# Fitting a nanobody to a YtzH-like protein

How can a binder grip a largely helical surface that mixes positive charges, polar groups and hydrophobic side chains? It must cover the nonpolar parts while compensating polar groups for the water they lose. Here that problem faces a nanobody directed at a YtzH-like protein from Bacillaceae.

Target sequence: MTLTTNHLLTLLQDILHEQSSELQADVSEYQQIKRLVKTMMANNSISNETLLQLLPEIYNYGRLGENAQNMEELIHSNKDNIEQWLHAIDETTLQ

Starting nanobody: QVQLVESGGGLVQSGDSLRLSCTASGRAVENLIVGWYRQAPGKRRELVADIFPGGITVYADSVKGRFTISRDNTKDTVYLQMNSLKPEDTAVYYCNAFDGLTGRDYWGKGTQVTVSS

A model of the two together, with the target as the first chain:
């Protein structure tokens, strides 16, 4: 793998933060969320238990977003979840 | 390179069960994300279930409680046990494997499941 775990987490964090801030997204961003999560789970690269338990939820969010009719509505309904995910990512990168 | 062969599809009646199998070659299945997708005529392909390295599973809401994904690492095979089948489960079911080392998806050719009322 050519990217480190911290690089993958930073990319995921950037996407989630921008979606939550702007209430906008496109299909490619959701596809990217899915692939980032799949890569980290396939690598077994996450040791933080809280984040590890949340990865399937983030993956499912990507699946829903990729097929969403109204992405603004999906982001809004998930704002608390996104905040929780961003917090767990911060804790993992801070150690 | 990963090759996938699905089997177990068929014609059944509403309420019946079927078990689909997906056998992988080229990589050990325990190191892949393996999933079942389905596509009904005129619809987009949708995820049915995934199984991740380490055994975590994810299901589509429409199949939770009725379908179970499982893995036999000694046979490099992933199963989808489909119980309480409904006509709306009628579709071609595809096996997918995702390889985290290469970032590639691999797909089987699909197996037809038809559920009559």
């Amino acid at each position: 793998m050519t990217l480190t775990t911290n690089h993958l987490l930073t990319l995921l964090q950037d996407i989630l933060h921008e979606q939550s801030s702007e209430l906008q997204a496109d299909v490619s961003e959701y596809q990217q969320i899915k692939r980032l999560v799949k890569t980290m789970m396939a690598n077994n690269s996450i040791s933080n238990e809280t984040l590890l338990q949340l990865l399937p939820e983030i993956y499912n969010y990507g699946r829903l977003g990729e097929n969403a009719q109204n992405m603004e509505e999906l982001i809004h309904s998930n704002k608390d979840n996104i905040e929780q995910w961003l917090h767990a990512i911060d804790e993992t990168t801070l150690q | 390179q990963v090759q996938l062969v699905e089997s177990g599809g068929g014609l059944v009646q509403s309420g019946d069960s079927l078990r689909l199998s997906c056998t992988a070659s080229g990589r050990a299945v325990e190191n892949l994300i393996v999933g079942w997708y389905r596509q009904a005529p005129g619809k987009r392909r949708e995820l049915v279930a995934d199984i991740f390295p380490g055994g975590i599973t994810v299901y589509a809401d429409s199949v939770k409680g009725r379908f179970t994904i499982s893995r036999d690492n000694t046979k490099d095979t992933v199963y989808l046990q489909m119980n309480s089948l409904k006509p709306e489960d009628t579709a071609v079911y595809y096996c997918n494997a995702f390889d985290g080392l290469t970032g590639r998806d691999y797909w089987g050719k699909g197996t037809q499941v038809t559920v009559s009322s």

Every structure and effect on binding described here is computed, not measured. Numbering is sequential along each chain and follows no antibody scheme. Each variant is made from, and compared with, the parent sequence, meaning the best design so far.

## Isoleucine 33 to valine, leucine 101 to tyrosine, glycine 103 to glutamine

Gain, loss or no change from these mutations?

A predicted gain. In the binder's CDR3 loop, Tyr101 rests against target Asn43, whereas leucine has no lasting partner. Gln103 keeps glycine's backbone hydrogen bond to target Arg35 and adds a hydrogen bond to Thr39. In CDR1, Val33 meets target Lys38 and Ala42, as isoleucine does. The new CDR3 contacts may explain the gain, though no mutation is tested alone. All three carry forward.

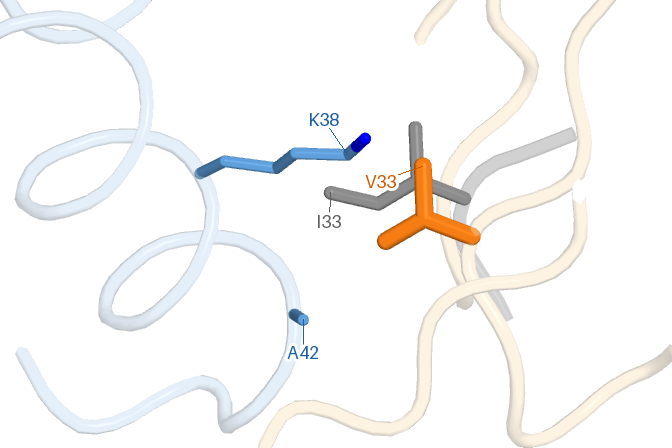
Isoleucine 33 to valine beside target Lys38 and Ala42, with the old side chain gray, the new orange and target residues blue. In every panel, a dashed line is a polar contact in that particular model; a bond that most other predictions lack is treated as absent in the text.

## Aspartate 50 to serine, asparagine 96 to threonine, tyrosine 101 to alanine

Do these substitutions tend to improve or spoil binding?

They spoil predicted binding badly. Serine loses aspartate's hydrogen bond to target Tyr59, threonine gives up a glancing contact with target Lys38, and alanine only grazes target Asn43. Together these losses seem to outweigh a salt bridge gained between binder Asp105 and target Lys38.

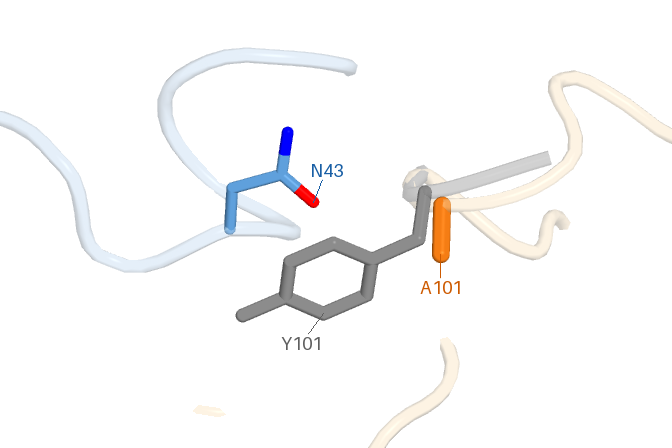
Tyrosine 101 to alanine beside target Asn43.

## Valine 58 to phenylalanine, phenylalanine 98 to tryptophan, glutamine 103 to aspartate

Does this variant gain or lose affinity?

It loses much of its predicted affinity, and no reliable complex emerges. In the parent sequence, Val58 touches target Tyr59, Phe98 lies against target Arg35 and Lys38, and Gln103 bonds to target Arg35 and Thr39. Added bulk or charge in CDR3 could be responsible, but the effects cannot be separated.

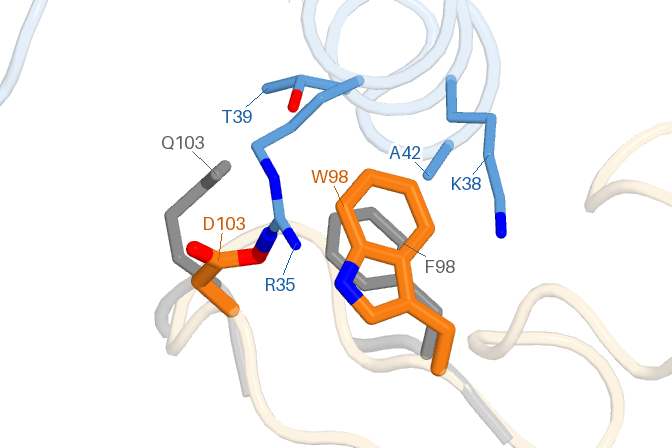
Phenylalanine 98 to tryptophan and glutamine 103 to aspartate near target Arg35, Lys38 and Thr39.

## Asparagine 31 to aspartate

Does this mutation make the binder stick better?

No, predicted binding stays roughly where it is. Neither side chain at this CDR1 position steadily engages the target, so the added charge apparently finds no partner. Asparagine stays.

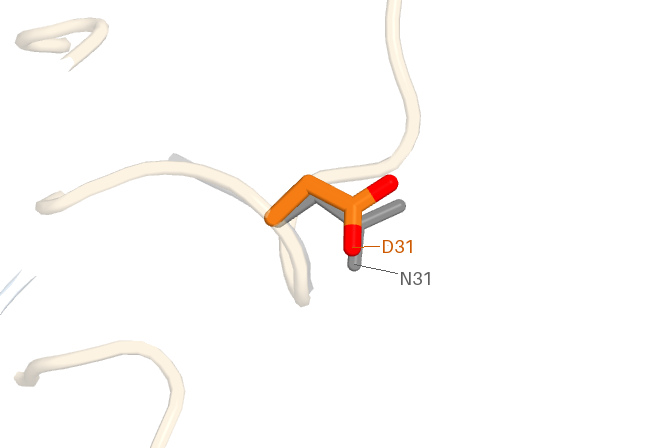
Asparagine 31 to aspartate, with no target residue close enough to draw.

## Tyrosine 59 to serine

Does binding get worse or better with this binder mutation?

Most likely neither, by the prediction. The binder's Tyr59, in CDR2, bonds to target Arg63 through its backbone, while serine only brushes that residue. The contacts do not explain why losing the bond costs nothing apparent. Serine is not adopted.

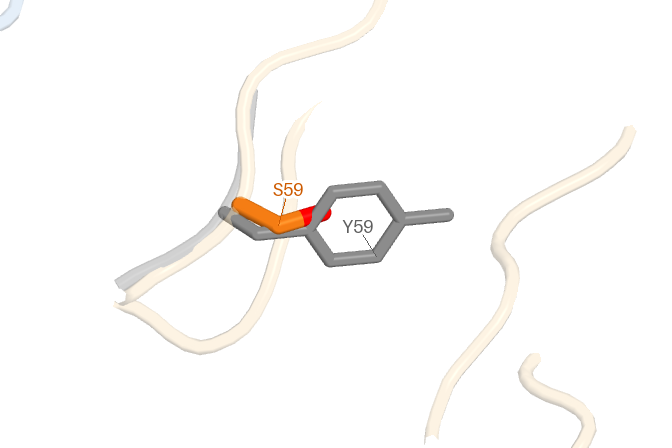
Binder tyrosine 59 to serine, with no target residue close enough to draw.

## Isoleucine 56 to alanine, glycine 100 to arginine, tyrosine 101 to histidine

Could these mutations cost the binder some grip?

Yes, the modelled grip loosens greatly, leaving the binder's placement uncertain. In the parent sequence, Ile56 meets target Met41, Tyr101 meets target Asn43, and Gly100 skims target Thr39, Ala42 and Asn43. Arginine may not fit that close approach, although either other mutation could contribute.

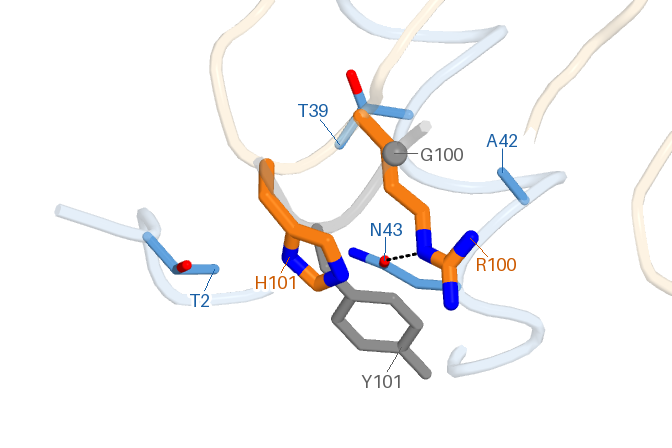
Glycine 100 to arginine and tyrosine 101 to histidine near target Thr39, Ala42 and Asn43.

## Valine 33 to isoleucine, valine 58 to arginine, tyrosine 101 to lysine

Gain, loss or no change from this combination?

A large predicted loss, with no dependable bound structure. Isoleucine restores the starting residue, while arginine and lysine replace side chains touching target Tyr59 and Asn43. Their positive charges plausibly suit this site poorly, since the target already presents Arg35, Lys38 and Arg63.

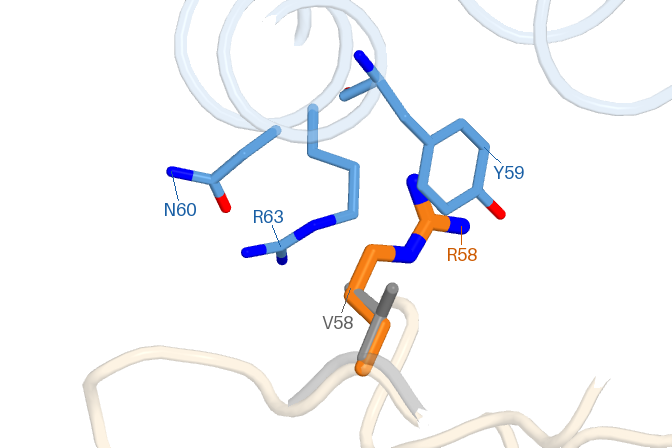
Valine 58 to arginine, overlaid on the parent's pose near target Tyr59, Asn60 and Arg63.

## Valine 58 to histidine, tyrosine 59 to methionine, phenylalanine 98 to tyrosine

Would you expect these substitutions to improve or spoil binding?

They improve predicted binding greatly. His58 keeps valine's contact with target Tyr59 and also reaches Arg63, to which binder Met59 retains the backbone bond. Tyr98 still lies against target Arg35 and Lys38 and gains a hydrogen bond to Thr39, presumably through its hydroxyl.

Binder Tyr101 and Gln103 also gain bonds to the target backbone, at Asn43 and Leu3 respectively, while some packing on target Ala42 and Arg63 disappears elsewhere. This variant becomes the parent sequence.

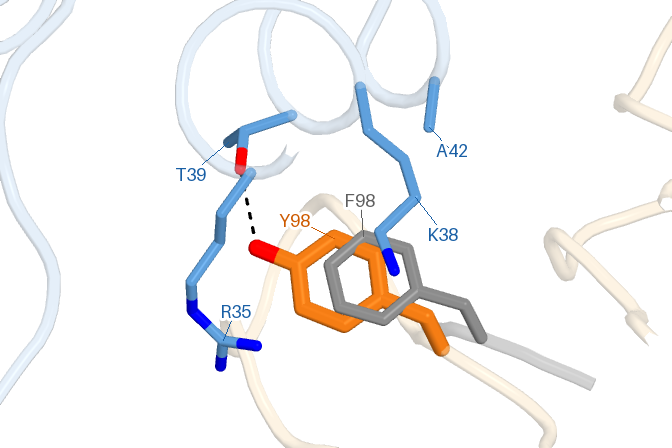
Phenylalanine 98 to tyrosine beside target Arg35, Lys38, Thr39 and Ala42.

## Glycine 100 to serine

Does the serine variant gain or lose affinity?

Its predicted affinity falls steeply, and it cannot be placed reliably. Gly100 bonds through its backbone to target Asn43. Even a small side chain may crowd this spot or disfavor a loop shape that glycine permits.

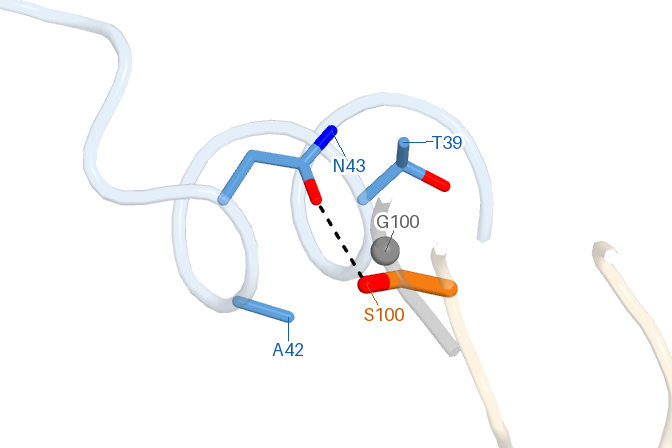
Glycine 100 to serine beside target Thr39, Ala42 and Asn43.

## Glycine 100 to phenylalanine, tyrosine 101 to proline, glutamine 103 to phenylalanine

Do these mutations make the binder stick better?

No, computed binding is far worse, with no convincing complex. Gly100 and Tyr101 bond to target Asn43, and Gln103 to target Leu3 and Arg35. Two bulky rings and a rigid proline probably disrupt this polar network.

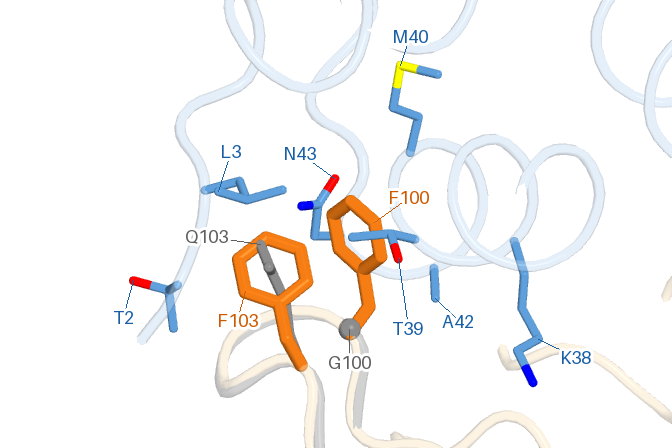
Glutamine 103 and glycine 100 to phenylalanine, overlaid on the parent's pose near target Thr2, Leu3, Thr39 and Asn43.

## Histidine 58 to valine

Does binding get worse or better with valine restored?

Much worse, the prediction suggests. Valine touches target Tyr59 but misses Arg63, and binder Met59 and Tyr101 lose their hydrogen bonds. Earlier packing on target Ala42 returns without compensating. This single reversal shows that His58 matters to the parent's modelled advantage.

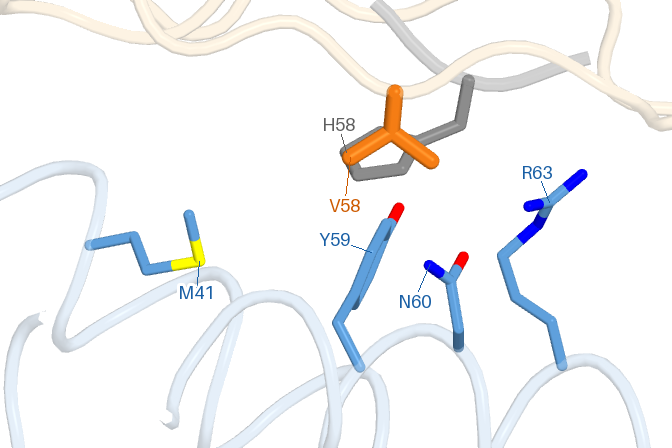
Histidine 58 to valine near target Met41, Tyr59 and Arg63.

## Tyrosine 98 to valine

Could valine here cost the binder some grip?

Yes, the predicted grip loosens sharply, and no trustworthy arrangement remains. Tyrosine spans target Arg35, Lys38 and Thr39. Valine is probably too short to cover that stretch and has no hydroxyl to offer the threonine.

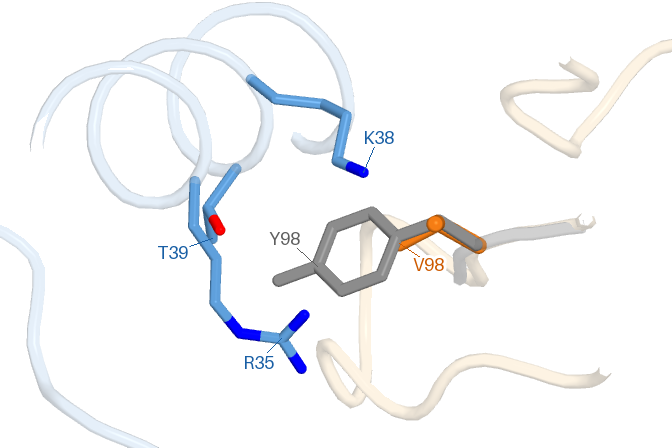
Tyrosine 98 to valine, overlaid on the parent's pose beside target Arg35, Lys38 and Thr39.

## Aspartate 50 to glutamate, phenylalanine 52 to leucine, aspartate 105 to asparagine

Gain, loss or no change from these three?

A large computed loss, without a credible bound position. The mutations lengthen the acid that bonds to target Tyr59, remove the ring lying against target Lys38, Met41 and Tyr59, and neutralize the salt-bridge partner of target Arg35. Any of them could be responsible.

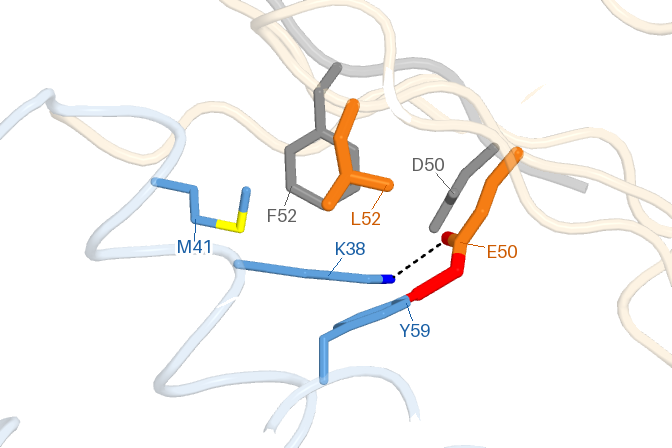
Phenylalanine 52 to leucine and aspartate 50 to glutamate near target Lys38, Met41 and Tyr59.

## Phenylalanine 52 to tyrosine

Does this added hydroxyl tend to improve or spoil binding?

It spoils predicted binding severely, leaving the complex uncertain. Phenylalanine nestles among target Lys38, Met41 and Tyr59, where a hydroxyl may find neither room nor a bonding partner.

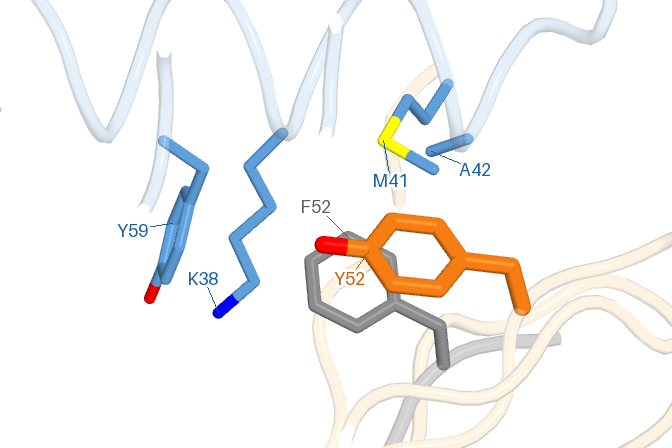
Phenylalanine 52 to tyrosine beside target Lys38, Met41, Ala42 and Tyr59.

## Tyrosine 98 to leucine

Does the leucine variant gain or lose affinity?

It loses predicted affinity, though less than the valine variant. Leucine still reaches target Lys38 but gives up Arg35 and Thr39, including the hydrogen bond. Its extra length over valine seems to replace only part of what tyrosine provides.

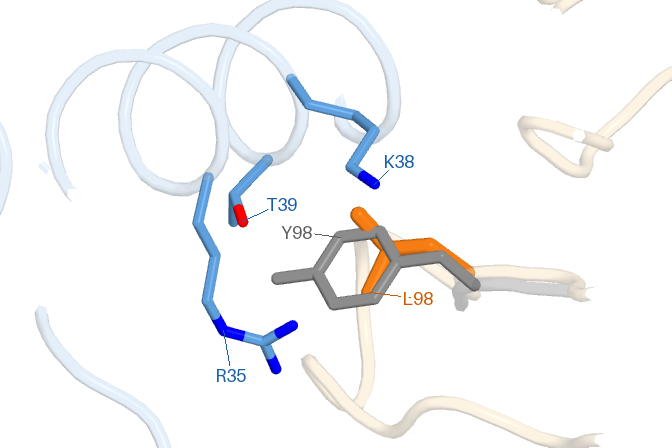
Tyrosine 98 to leucine beside target Arg35, Lys38 and Thr39.

## Aspartate 105 to glutamine

In your view, does glutamine make the binder stick better?

No, modelled binding is far worse, and the binder has no secure placement. Aspartate forms a salt bridge with target Arg35 that neutral glutamine cannot reproduce, suggesting that the charge matters.

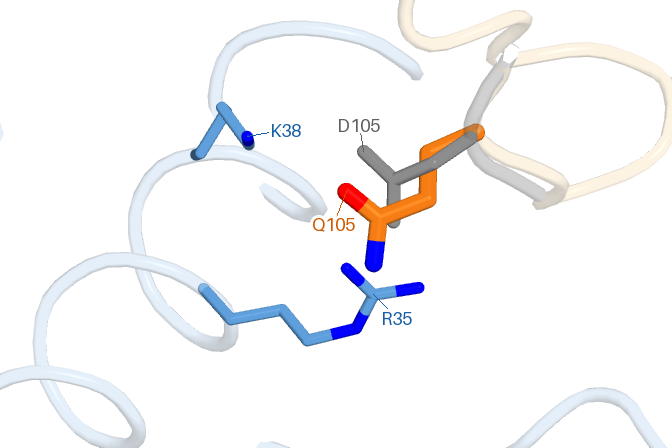
Aspartate 105 to glutamine, overlaid on the parent's pose near target Arg35 and Lys38.

## Glycine 100 to tyrosine

Does binding get worse or better with tyrosine here?

Far worse, by the prediction, with no reliable complex. As with serine, a side chain probably interferes with the close approach that lets the backbone bond to target Asn43.

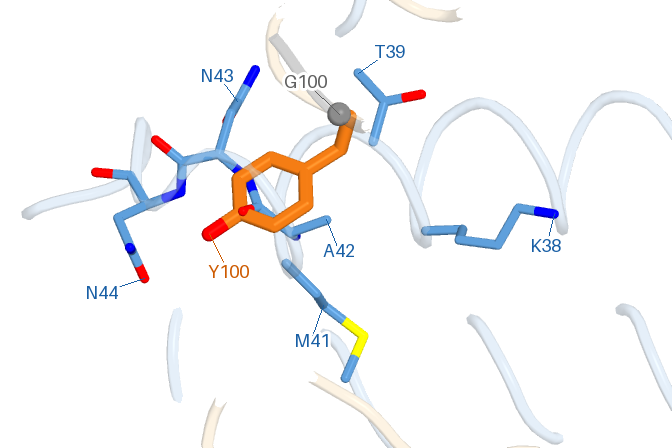
Glycine 100 to tyrosine, overlaid on the parent's pose near target Thr39, Ala42 and Asn43.

## Histidine 58 to phenylalanine

Could this exchange cost the binder some grip?

No, the predicted grip tightens. Phenylalanine keeps histidine's contacts with target Tyr59 and Arg63 and adds Met41 and Pro56. Binder Asp50 and Ile56 also gain packing against target Tyr59 and Pro56 respectively. A larger, less polar ring seems to suit this mostly hydrophobic patch, so the earlier loss involving Phe58 probably reflects the residues accompanying it. The mutation carries forward.

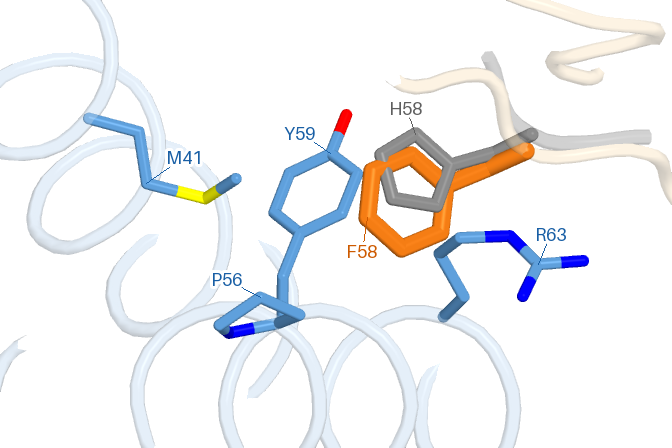
Histidine 58 to phenylalanine beside target Met41, Pro56, Tyr59 and Arg63.

## Phenylalanine 58 to leucine

Gain, loss or no change from leucine?

A large predicted loss. Leucine keeps only the contact with target Tyr59, and binder Met59 loses its backbone bond to target Arg63. Hydrophobicity alone appears insufficient without a ring's breadth.

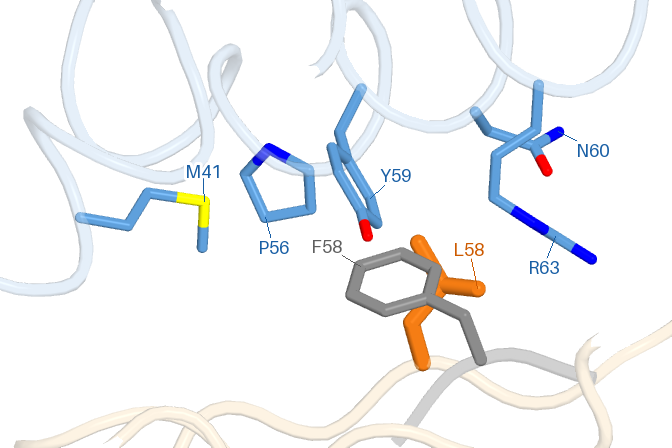
Phenylalanine 58 to leucine beside target Met41, Pro56, Tyr59 and Arg63.

## What this target wants from a binder

The best design carries Val33, Phe58, Met59, Tyr98, Tyr101 and Gln103, and is predicted to bind far better than the starting nanobody.

Final sequence: QVQLVESGGGLVQSGDSLRLSCTASGRAVENLVVGWYRQAPGKRRELVADIFPGGITFMADSVKGRFTISRDNTKDTVYLQMNSLKPEDTAVYYCNAYDGYTQRDYWGKGTQVTVSS

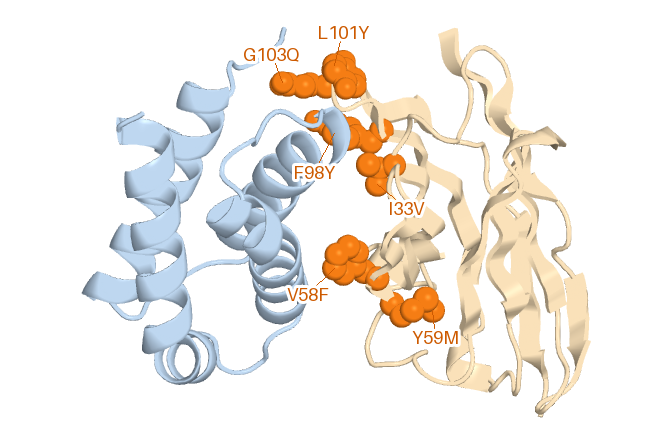
The final complex, with the target pale blue, the binder pale orange and side chains differing from the start as orange spheres.

In the binder's CDR2, the predictions favor phenylalanines at 52 and 58 against the patch around target Met41 and Tyr59. Binder Ile56 adds packing and Asp50 a hydrogen bond, though neither is tested alone.

In CDR3, they favor tyrosine at 98 to span target Arg35, Lys38 and Thr39, glycine at 100 to approach target Asn43, and aspartate at 105 to pair with target Arg35. Binder Tyr101 and Gln103 supply further hydrogen bonds, but their support comes only from combined mutations.

The predictions argue against a hydroxyl on the ring at binder position 52, valine or leucine at 58 or 98, a side chain at 100, and loss of the charge at 105. Less certainly, they also disfavor adding positive charge opposite this arginine- and lysine-bearing surface.